Redesigning a nanobody against a helix-turn-helix protein

The target is a helix-turn-helix protein from Eubacteriales, possibly a single domain of it.

Target sequence: MLGLKIKAYMDARGIKQTFLADKTNMGLTTINAILNGNRKIEANEYYDICKALDKPLDFFFQEEKQTHVR

Starting nanobody, numbered sequentially rather than by an antibody scheme: QVQLAESGGGLVQAGGSLRLSCAASGRISRALAMGWFRQAPGKERDFVAGIDIIFDETYYADSVKGRFTITRDNYKNTLYLQMDSLKPEDTAVYYCKGIWLRESDGGAYDVWGQGTLVTVSS

Predicted structure:
Amino acid sequence: MLGLKIKAYMDARGIKQTFLADKTNMGLTTINAILNGNRKIEANEYYDICKALDKPLDFFFQEEKQTHVR
Amino acid sequence: QVQLAESGGGLVQAGGSLRLSCAASGRISRALAMGWFRQAPGKERDFVAGIDIIFDETYYADSVKGRFTITRDNYKNTLYLQMDSLKPEDTAVYYCKGIWLRESDGGAYDVWGQGTLVTVSS
């Protein structure tokens, strides 16, 4: 699920997977697999992705709080 | 697998308006994200506007901010792009994109429409 949140964030903002691959120095196929939920993201990979996106480490860990607030 | 079909493109004078539609064969309320992209001849496909469905947030490229509005109708399963104050630089084929979950394994897949041509004349 974490990779899917990152994918949705990127697609809604037009951030290309090639940009992320270049900034993290990870392979594009690895980036794609993480973001499509086809493999688990490792802690070092998550750290590098957040740095590339200029987001704090807790940014994608924040749950969808509006789902439980009515 | 969800399919997307764009419509509403055409020829319009600079300063004019167009509304693009993207009809989905599946429920857009179940998408992770949806958006519009455009490609001018000889150029790469560029982001125009997007909706993060998970957080219900919209985003725009700087070049269209204030002129274009992305909206959706979950009832009609249709994504819209209202384009106002059009410029010749907006001339491109406009593509709709969406991301859905595969039911088999919970992974994501991308869907693109076939595109609709928008030509803005001076």
């Amino acid at each position: 699920m974490l990779g899917l949140k990152i994918k949705a964030y990127m697609d809604a903002r037009g951030i290309k997977q090639t940009f992320l691959a270049d900034k993290t120095n990870m392979g594009l196929t690895t980036i794609n697999a993480i973001l499509n939920g086809n493999r688990k993201i490792e802690a070092n990979e998550y750290y590098d992705i957040c740095k590339a996106l200029d987001k704090p480490l807790d940014f994608f860990f924040q749950e969808e709080k509006q789902t439980h607030v009515r | 697998q969800v399919q997307l079909a764009e419509s509403g493109g055409g020829l319009v004078q600079a300063g004019g308006s167009l509304r693009l539609s993207c009809a989905a064969s599946g429920r857009i309320s179940r998408a992770l994200a949806m958006g519009w992209f455009r490609q001018a001849p000889g150029k790469e496909r560029d982001f125009v506007a997007g909706i993060d469905i998970i957080f219900d947030e919209t985003y725009y490229a700087d070049s269209v901010k204030g002129r274009f509005t992305i909206t959706r109708d979950n009832y009609k399963n249709t994504l819209y792009l209202q384009m106002d104050s059009l410029k010749p630089e907006d001339t491109a084929v406009y593509y709709c994109k969406g991301i859905w979950l595969r039911e088999s394994d919970g992974g994501a897949y991308d869907v693109w429409g076939q595109g609709t041509l928008v030509t803005v004349s001076s």

All structures and binding effects described here are predicted, not measured.

Step 1 changes the binder's Phe55 to Ile in CDR2 and Gly106 to Leu in CDR3. Phe55 rests against target Glu64, and Gly106 grazes target Leu4. In predicted binding, the pair improves on the starting design and becomes the incumbent, the design to beat. Ile55 only brushes target Arg13 and Lys65, and Leu106 still just grazes Leu4. The benefit may be indirect: binder Asp52 gains a salt bridge to Arg13, while binder Ile54 and Leu101 settle against target Lys5 and Leu4, respectively.

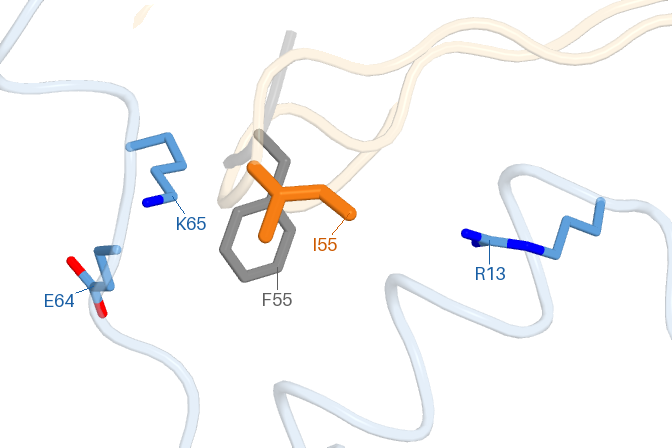
Phe55 to Ile near target Arg13, Glu64 and Lys65, with the old side chain gray, the new one orange and target residues blue. Throughout, dashed lines are the polar contacts of just the one model drawn; the text follows the consensus of the predictions, so the two can differ.

Step 2 changes Leu32 to Met in CDR1 and Gly50 to Met in CDR2. Leu32 sits against target Leu4, and Gly50 skims target Ala12. With these changes, engagement will likely be severely impaired. No reliable binding position emerges. A long side chain replacing glycine may crowd the target helix, though either change could be responsible.

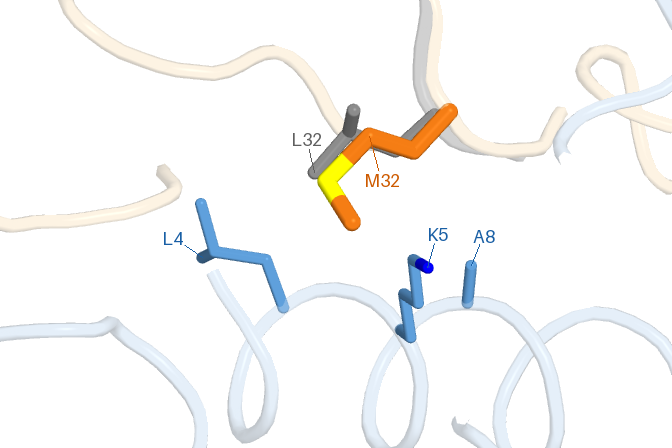
Leu32 to Met, overlaid on the incumbent's pose, near target Leu4, Lys5 and Ala8.

Step 3 changes Ile51 to Pro and Tyr59 to Met in CDR2. Ile51 grazes target Ala12, while Tyr59 covers Ala12 and Arg13 and hydrogen-bonds to the latter. Predicted affinity stands far below the incumbent's. The model cannot place this variant with confidence. Proline may distort the binder's strand, and methionine lacks tyrosine's ring and hydroxyl.

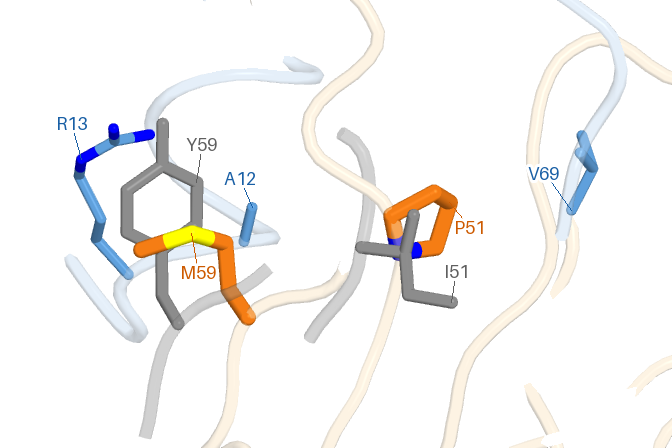
Tyr59 to Met and Ile51 to Pro near target Ala12 and Arg13.

Step 4 changes Ile51 to Phe and Ile54 to Leu in CDR2. Ile51 skims target Ala12; Ile54 lies against target Lys5, Ala8 and Glu64 and shares a backbone hydrogen bond with Lys65. The variant shows better predicted binding and becomes the incumbent. Phe51 still only skims Ala12, and Leu54 gives up Glu64. Binder Arg102 gains a hydrogen bond to the backbone of target Asn36, while binder Leu101 and Ala108 lose packing on Leu4 and Asn36, respectively. These mixed shifts do not clearly explain the gain.

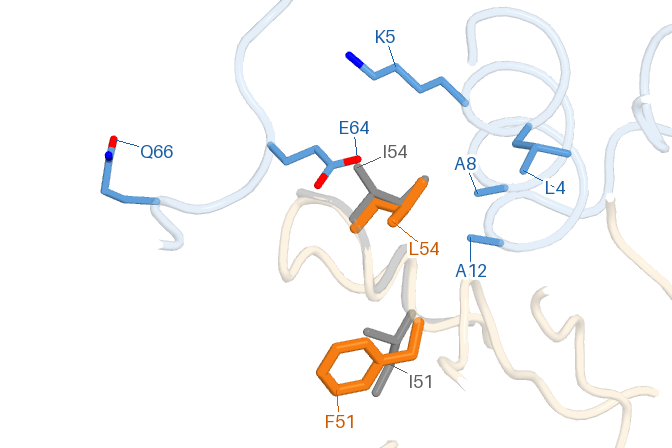
Ile54 to Leu and Ile51 to Phe near target Lys5, Ala8, Ala12 and Glu64.

Step 5 changes Asp52 to Met and Tyr59 to Lys. Asp52, in CDR2, nestles against target Ala8 and Ala12, and Tyr59 against Arg13. In predicted binding, this is a large setback from the incumbent. The complex has no dependable arrangement. Trading an acid and a ring for methionine and lysine may make the surface too positive for Arg13.

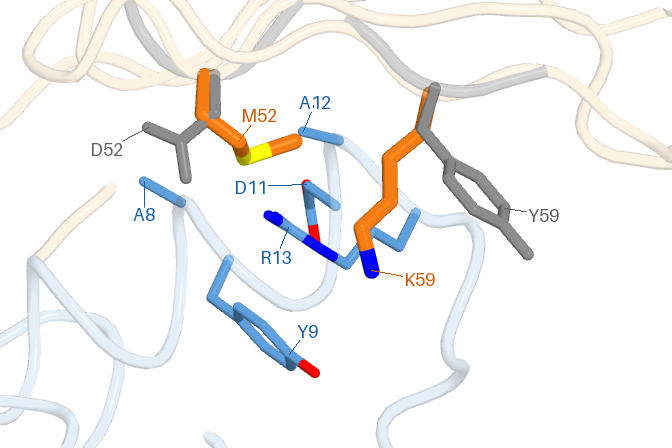
Asp52 to Met and Tyr59 to Lys, overlaid on the incumbent's pose, near target Ala8, Ala12 and Arg13.

Step 6 changes Leu54 to Ile and, in CDR3, Asp110 to Ser. Leu54 contacts target Lys5, Ala8 and the Lys65 backbone. Asp110 forms a salt bridge with target Lys7, though it lies near the like-charged Asp11. Engagement is expected to be greatly impaired. Ile54 regains Glu64, but Ser110 makes no lasting contact and binder Arg102 loses its bond to target Asn36. The salt bridge probably matters more than relief from the nearby repulsion.

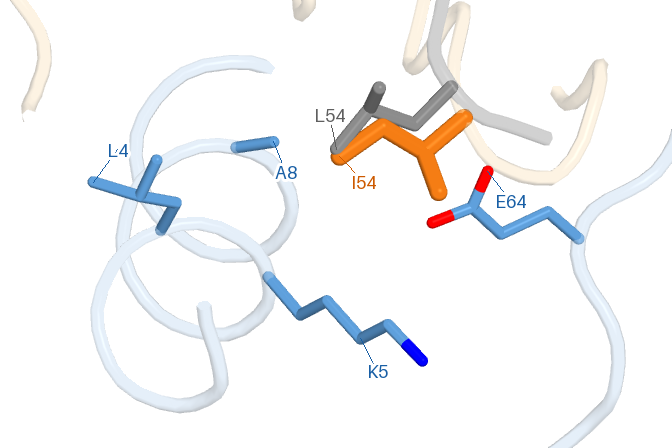
Leu54 to Ile near target Lys5, Ala8 and Glu64.

Step 7 changes Arg30 to Asn in CDR1 and Asp52 to Leu. Arg30 brushes target Glu64, and Asp52 meets target Ala8 and Ala12. Computed affinity falls far below the incumbent's. Asn30 has no stable contact. Leu52 adds target Tyr9, but binder Leu54 leaves Ala8 and binder Arg102 loses its bond to target Asn36. The bulkier leucine may displace its neighbor, and losing arginine's charge near Glu64 may also cost.

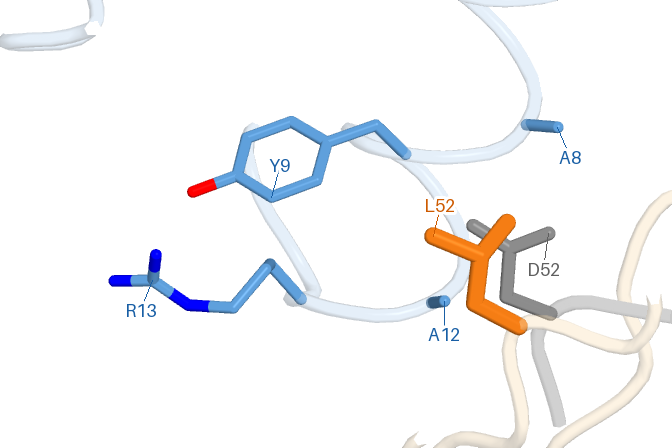
Asp52 to Leu near target Ala8, Tyr9 and Ala12.

Step 8 changes Gly50 to Phe and, in CDR3, Gly107 to Val. Gly50 grazes target Ala12, and Gly107 lightly touches target Leu4, Asn36 and Gly37. The variant shows much poorer predicted binding. Its placement is uncertain. Either glycine may allow a close approach that a side chain obstructs.

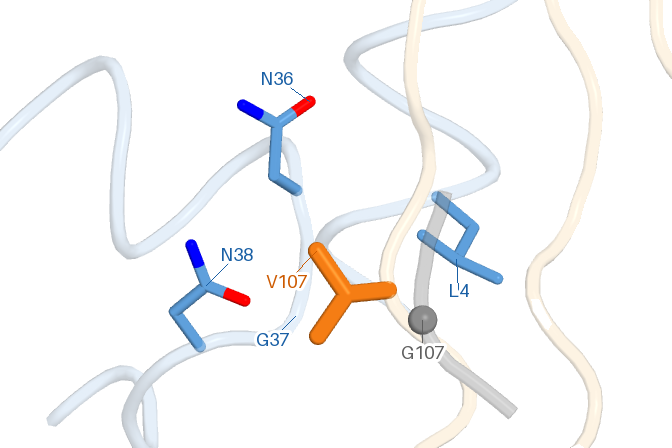
Gly107 to Val, overlaid on the incumbent's pose, near target Leu4, Asn36 and Gly37.

Step 9 changes Leu54 to Ile and Asp56 to Gln in CDR2. Leu54 contacts target Lys5, Ala8 and the Lys65 backbone; Asp56 has no lasting contact. In predicted binding, the pair is an improvement and becomes the incumbent. Ile54 keeps those contacts and adds target Glu64, while Gln56 lies against Lys65, plausibly thanks to its longer reach. Since Ile54 is compatible with a gain, Ser110 is the likelier cause of the loss in step 6.

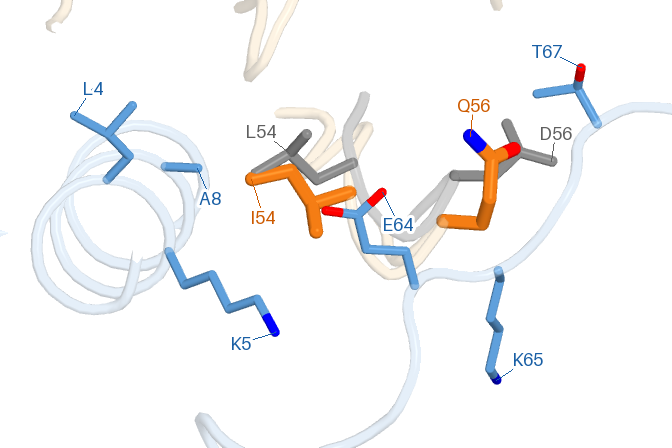
Leu54 to Ile and Asp56 to Gln near target Lys5, Ala8, Glu64 and Lys65.

Step 10 changes Asp52 to Thr and, in CDR3, Leu101 to Asn. Asp52 rests on target Ala8, and Leu101 skims target Leu4. Engagement will likely be badly impaired. No convincing complex is modelled. Threonine drops the negative charge and branches close to the helix, while asparagine puts a polar group beside a hydrophobic residue; either could hurt.

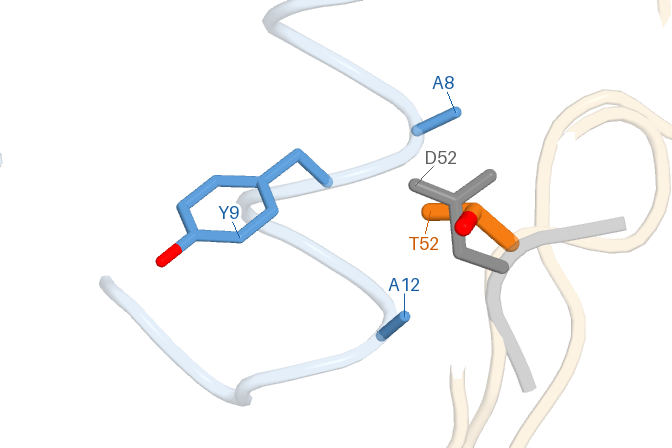
Asp52 to Thr, overlaid on the incumbent's pose, near target Ala8, Tyr9 and Ala12.

Step 11 changes Arg30 to Asn and Asp110 to Leu. In the incumbent, Arg30 forms a salt bridge with target Glu64, and Asp110 with target Lys7. Predicted affinity stands far below the incumbent's. The binder finds no settled position, plausibly because neither neutral replacement can keep its charge pair.

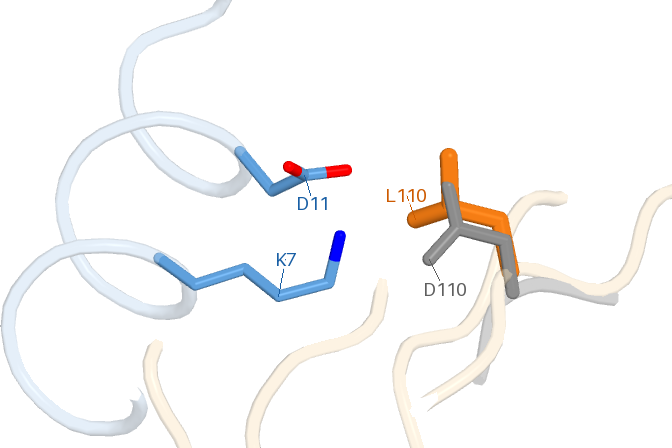
Asp110 to Leu, overlaid on the incumbent's pose, near target Lys7 and Asp11.

Step 12 changes Ile54 to His and, in CDR3, Arg102 to Met. Ile54 lies against target Lys5, Ala8 and Glu64, and Arg102 hydrogen-bonds to target Asn38. The variant shows much poorer modelled binding. His54 keeps only the backbone bond to target Lys65, and Met102 holds nothing steadily. Binder Leu32, Asp52 and Ala108 also lose packing, suggesting that the whole interface loosens.

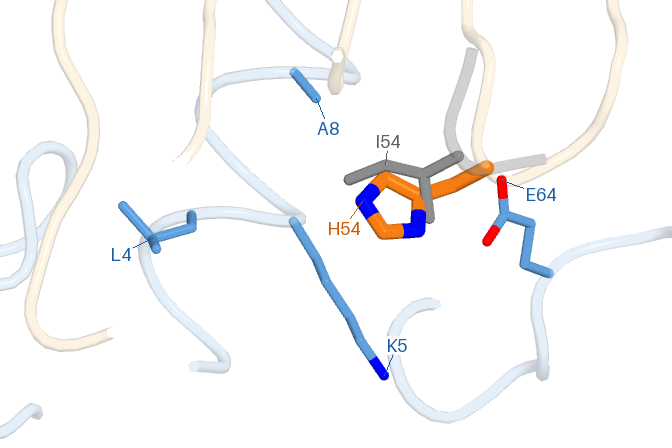
Ile54 to His near target Lys5, Ala8 and Glu64.

Step 13 changes Ile55 to Tyr and Arg102 to Gly. Ile55 brushes target Phe59 and Lys65, and Arg102 bonds to target Asn38. In predicted binding, this is a major retreat from the incumbent. Tyr55 hydrogen-bonds to the backbone of target Phe60 and meets Gln62 and Glu64, but Gly102 has no stable contact and binder Asp52 leaves target Ala8. The new contacts apparently cannot offset those losses.

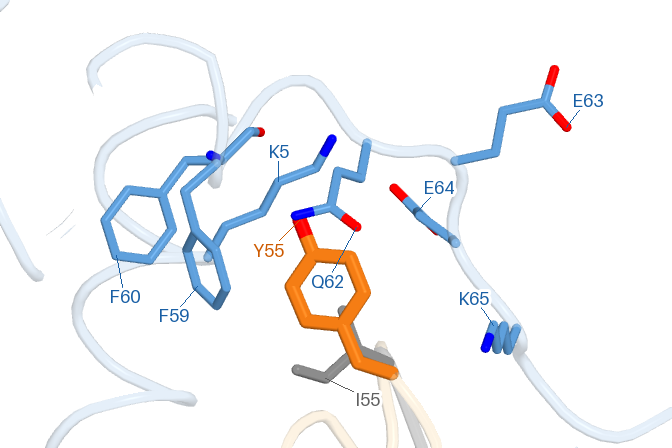
Ile55 to Tyr near target Phe60, Gln62 and Glu64.

Step 14 changes Gly50 to Asp and Gly107 to Ala. Gly50 skims target Ala12, and Gly107 skims target Leu4, Asn36 and Gly37. Engagement is expected to be severely impaired. The model offers no trustworthy placement. As with methionine and phenylalanine, position 50 may lack room for aspartate, though Ala107 could contribute.

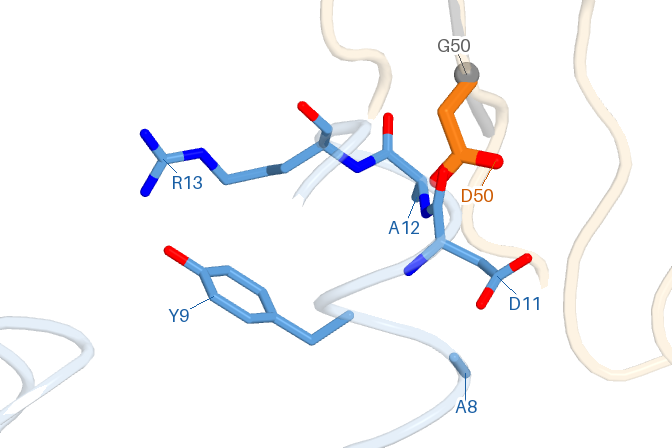
Gly50 to Asp, overlaid on the incumbent's pose, near target Asp11, Ala12 and Arg13.

Step 15 changes Ala33 to His in CDR1 and Phe51 to Val. Ala33 sits against target Ala8, and Phe51 grazes target Ala12. Computed affinity lies far below the incumbent's. The binding position is unresolved. Histidine may be too large for an alanine-to-alanine contact, and valine may support CDR2 less well.

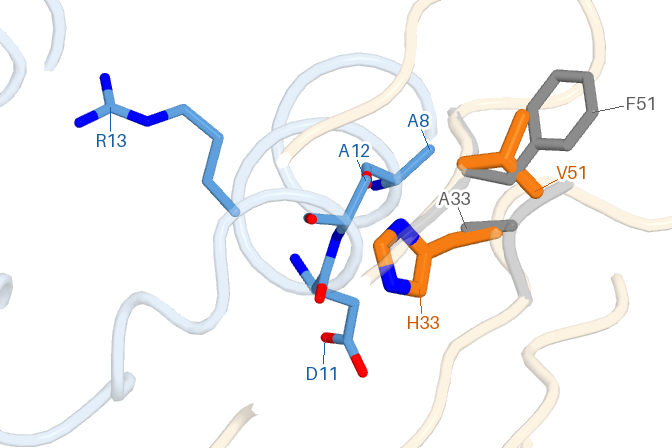
Ala33 to His and Phe51 to Val, overlaid on the incumbent's pose, near target Ala8 and Ala12.

Step 16 changes Gly50 to Ala and Ile55 to Val. Gly50 lightly touches target Ala12, and Ile55 brushes target Phe59 and Lys65. The variant shows much poorer predicted binding. Despite such modest changes, no reliable complex emerges. Even a methyl group may be too much at position 50, although that change is not isolated.

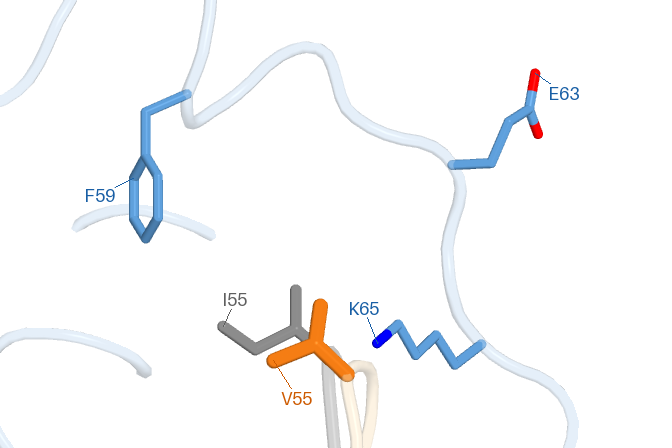
Ile55 to Val, overlaid on the incumbent's pose, near target Phe59, Glu63 and Lys65.

Step 17 changes Ile54 to Val and Tyr59 to Arg. Ile54 spans target Lys5, Ala8 and Glu64, and Tyr59 covers target Tyr9, Ala12 and Arg13. In predicted binding, this is a setback from the incumbent. Val54 keeps Glu64 and the backbone bond to target Lys65, and Arg59 keeps only Arg13. Binder Asp52 leaves Ala8 and, along with binder Glu57, gains a salt bridge to Arg13. These charge pairs seem not to repay the lost helix packing.

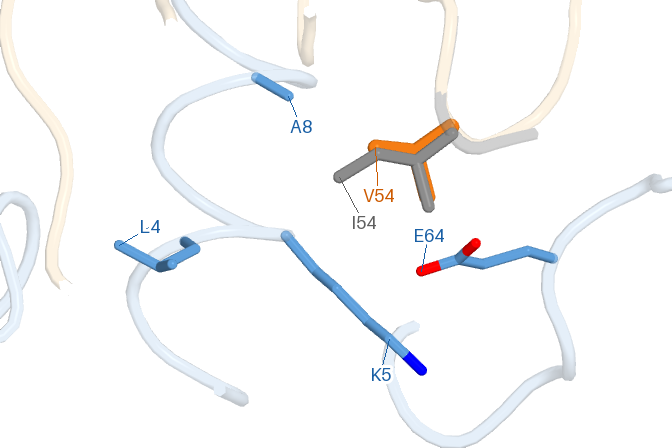
Ile54 to Val near target Lys5, Ala8 and Glu64.

Step 18 changes Ile54 to Pro and, in CDR3, Asp105 to Ser. Ile54 rests on target Lys5, Ala8 and Glu64, and Asp105 grazes target Asn38. Engagement will likely be greatly impaired. Pro54 retains Glu64 and the backbone bond to target Lys65, Ser105 has no lasting contact, and binder Asp52 loses Ala8. Like valine, proline seems too short to reach the helix.

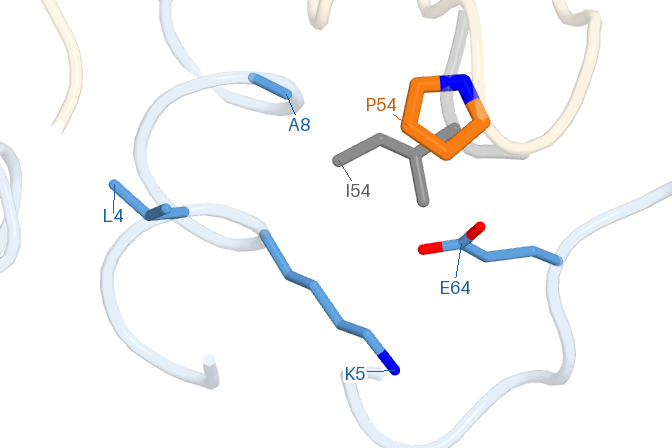
Ile54 to Pro near target Lys5, Ala8 and Glu64.

Step 19 changes Glu57 to Tyr in CDR2 and Gly107 to Glu. Glu57 brushes target Lys65, and Gly107 skims target Leu4, Asn36 and Gly37. Predicted affinity stands below the incumbent's. Tyr57 makes no stable contact, and Glu107 only grazes target Asn36, Gly37 and Asn38. Binder Ile54 and Arg102 lose their hydrogen bonds to Lys65 and Asn38, respectively, which may explain the decline. Position 107 can evidently hold a side chain, which points toward position 50 in steps 8 and 14.

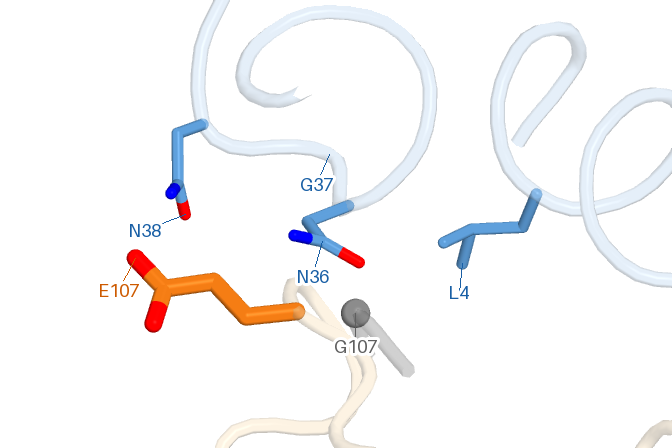
Gly107 to Glu near target Leu4, Asn36, Gly37 and Asn38.

The best design overall comes from step 9 and is predicted to bind far better than the start, with a confidently modelled interface. It carries Ile51 to Phe, Phe55 to Ile, Asp56 to Gln and Gly106 to Leu, with position 54 back at isoleucine.

Final sequence: QVQLAESGGGLVQAGGSLRLSCAASGRISRALAMGWFRQAPGKERDFVAGFDIIIQETYYADSVKGRFTITRDNYKNTLYLQMDSLKPEDTAVYYCKGIWLRESDLGAYDVWGQGTLVTVSS

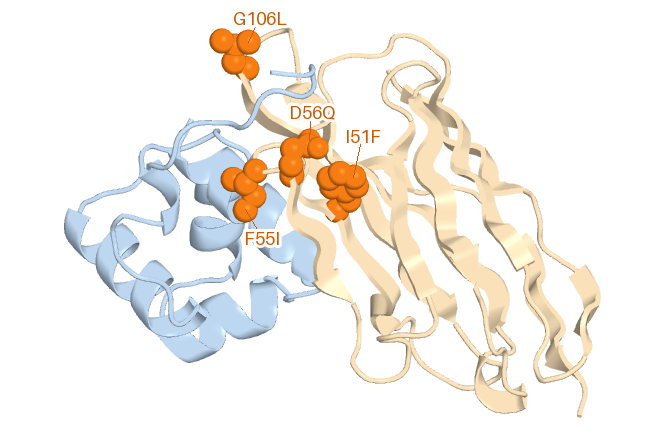
The whole final complex, with the target pale blue, the binder pale orange and side chains that differ from the start as orange spheres.

The predictions favor a close fit along the target helix from Leu4 to Arg13. That means small binder residues, Gly50, Ala33 and Asp52, facing target Ala8 and Ala12, flanked by Leu32 on target Leu4, Ile99 on Lys7 and Asp11, and the rings of framework Phe47 and Tyr59 over Ala12 and Arg13. Position 54 suits isoleucine or leucine, which reach target Lys5 and Ala8 while the backbone bonds to Lys65, where binder Gln56 also rests.

Around that core, the predictions favor charge pairs: binder Asp110 with target Lys7, binder Lys97 with target Asp11, and binder Arg30 with target Glu64. Binder Arg102 and the Ala108 backbone add hydrogen bonds to target Asn38 and Asn36, respectively. Because changes come in pairs, individual roles remain inferences, but the predictions argue against adding bulk at 33 or 50, replacing Asp52 or Tyr59, shortening 54, and removing the charged side chains at 30, 102 or 110.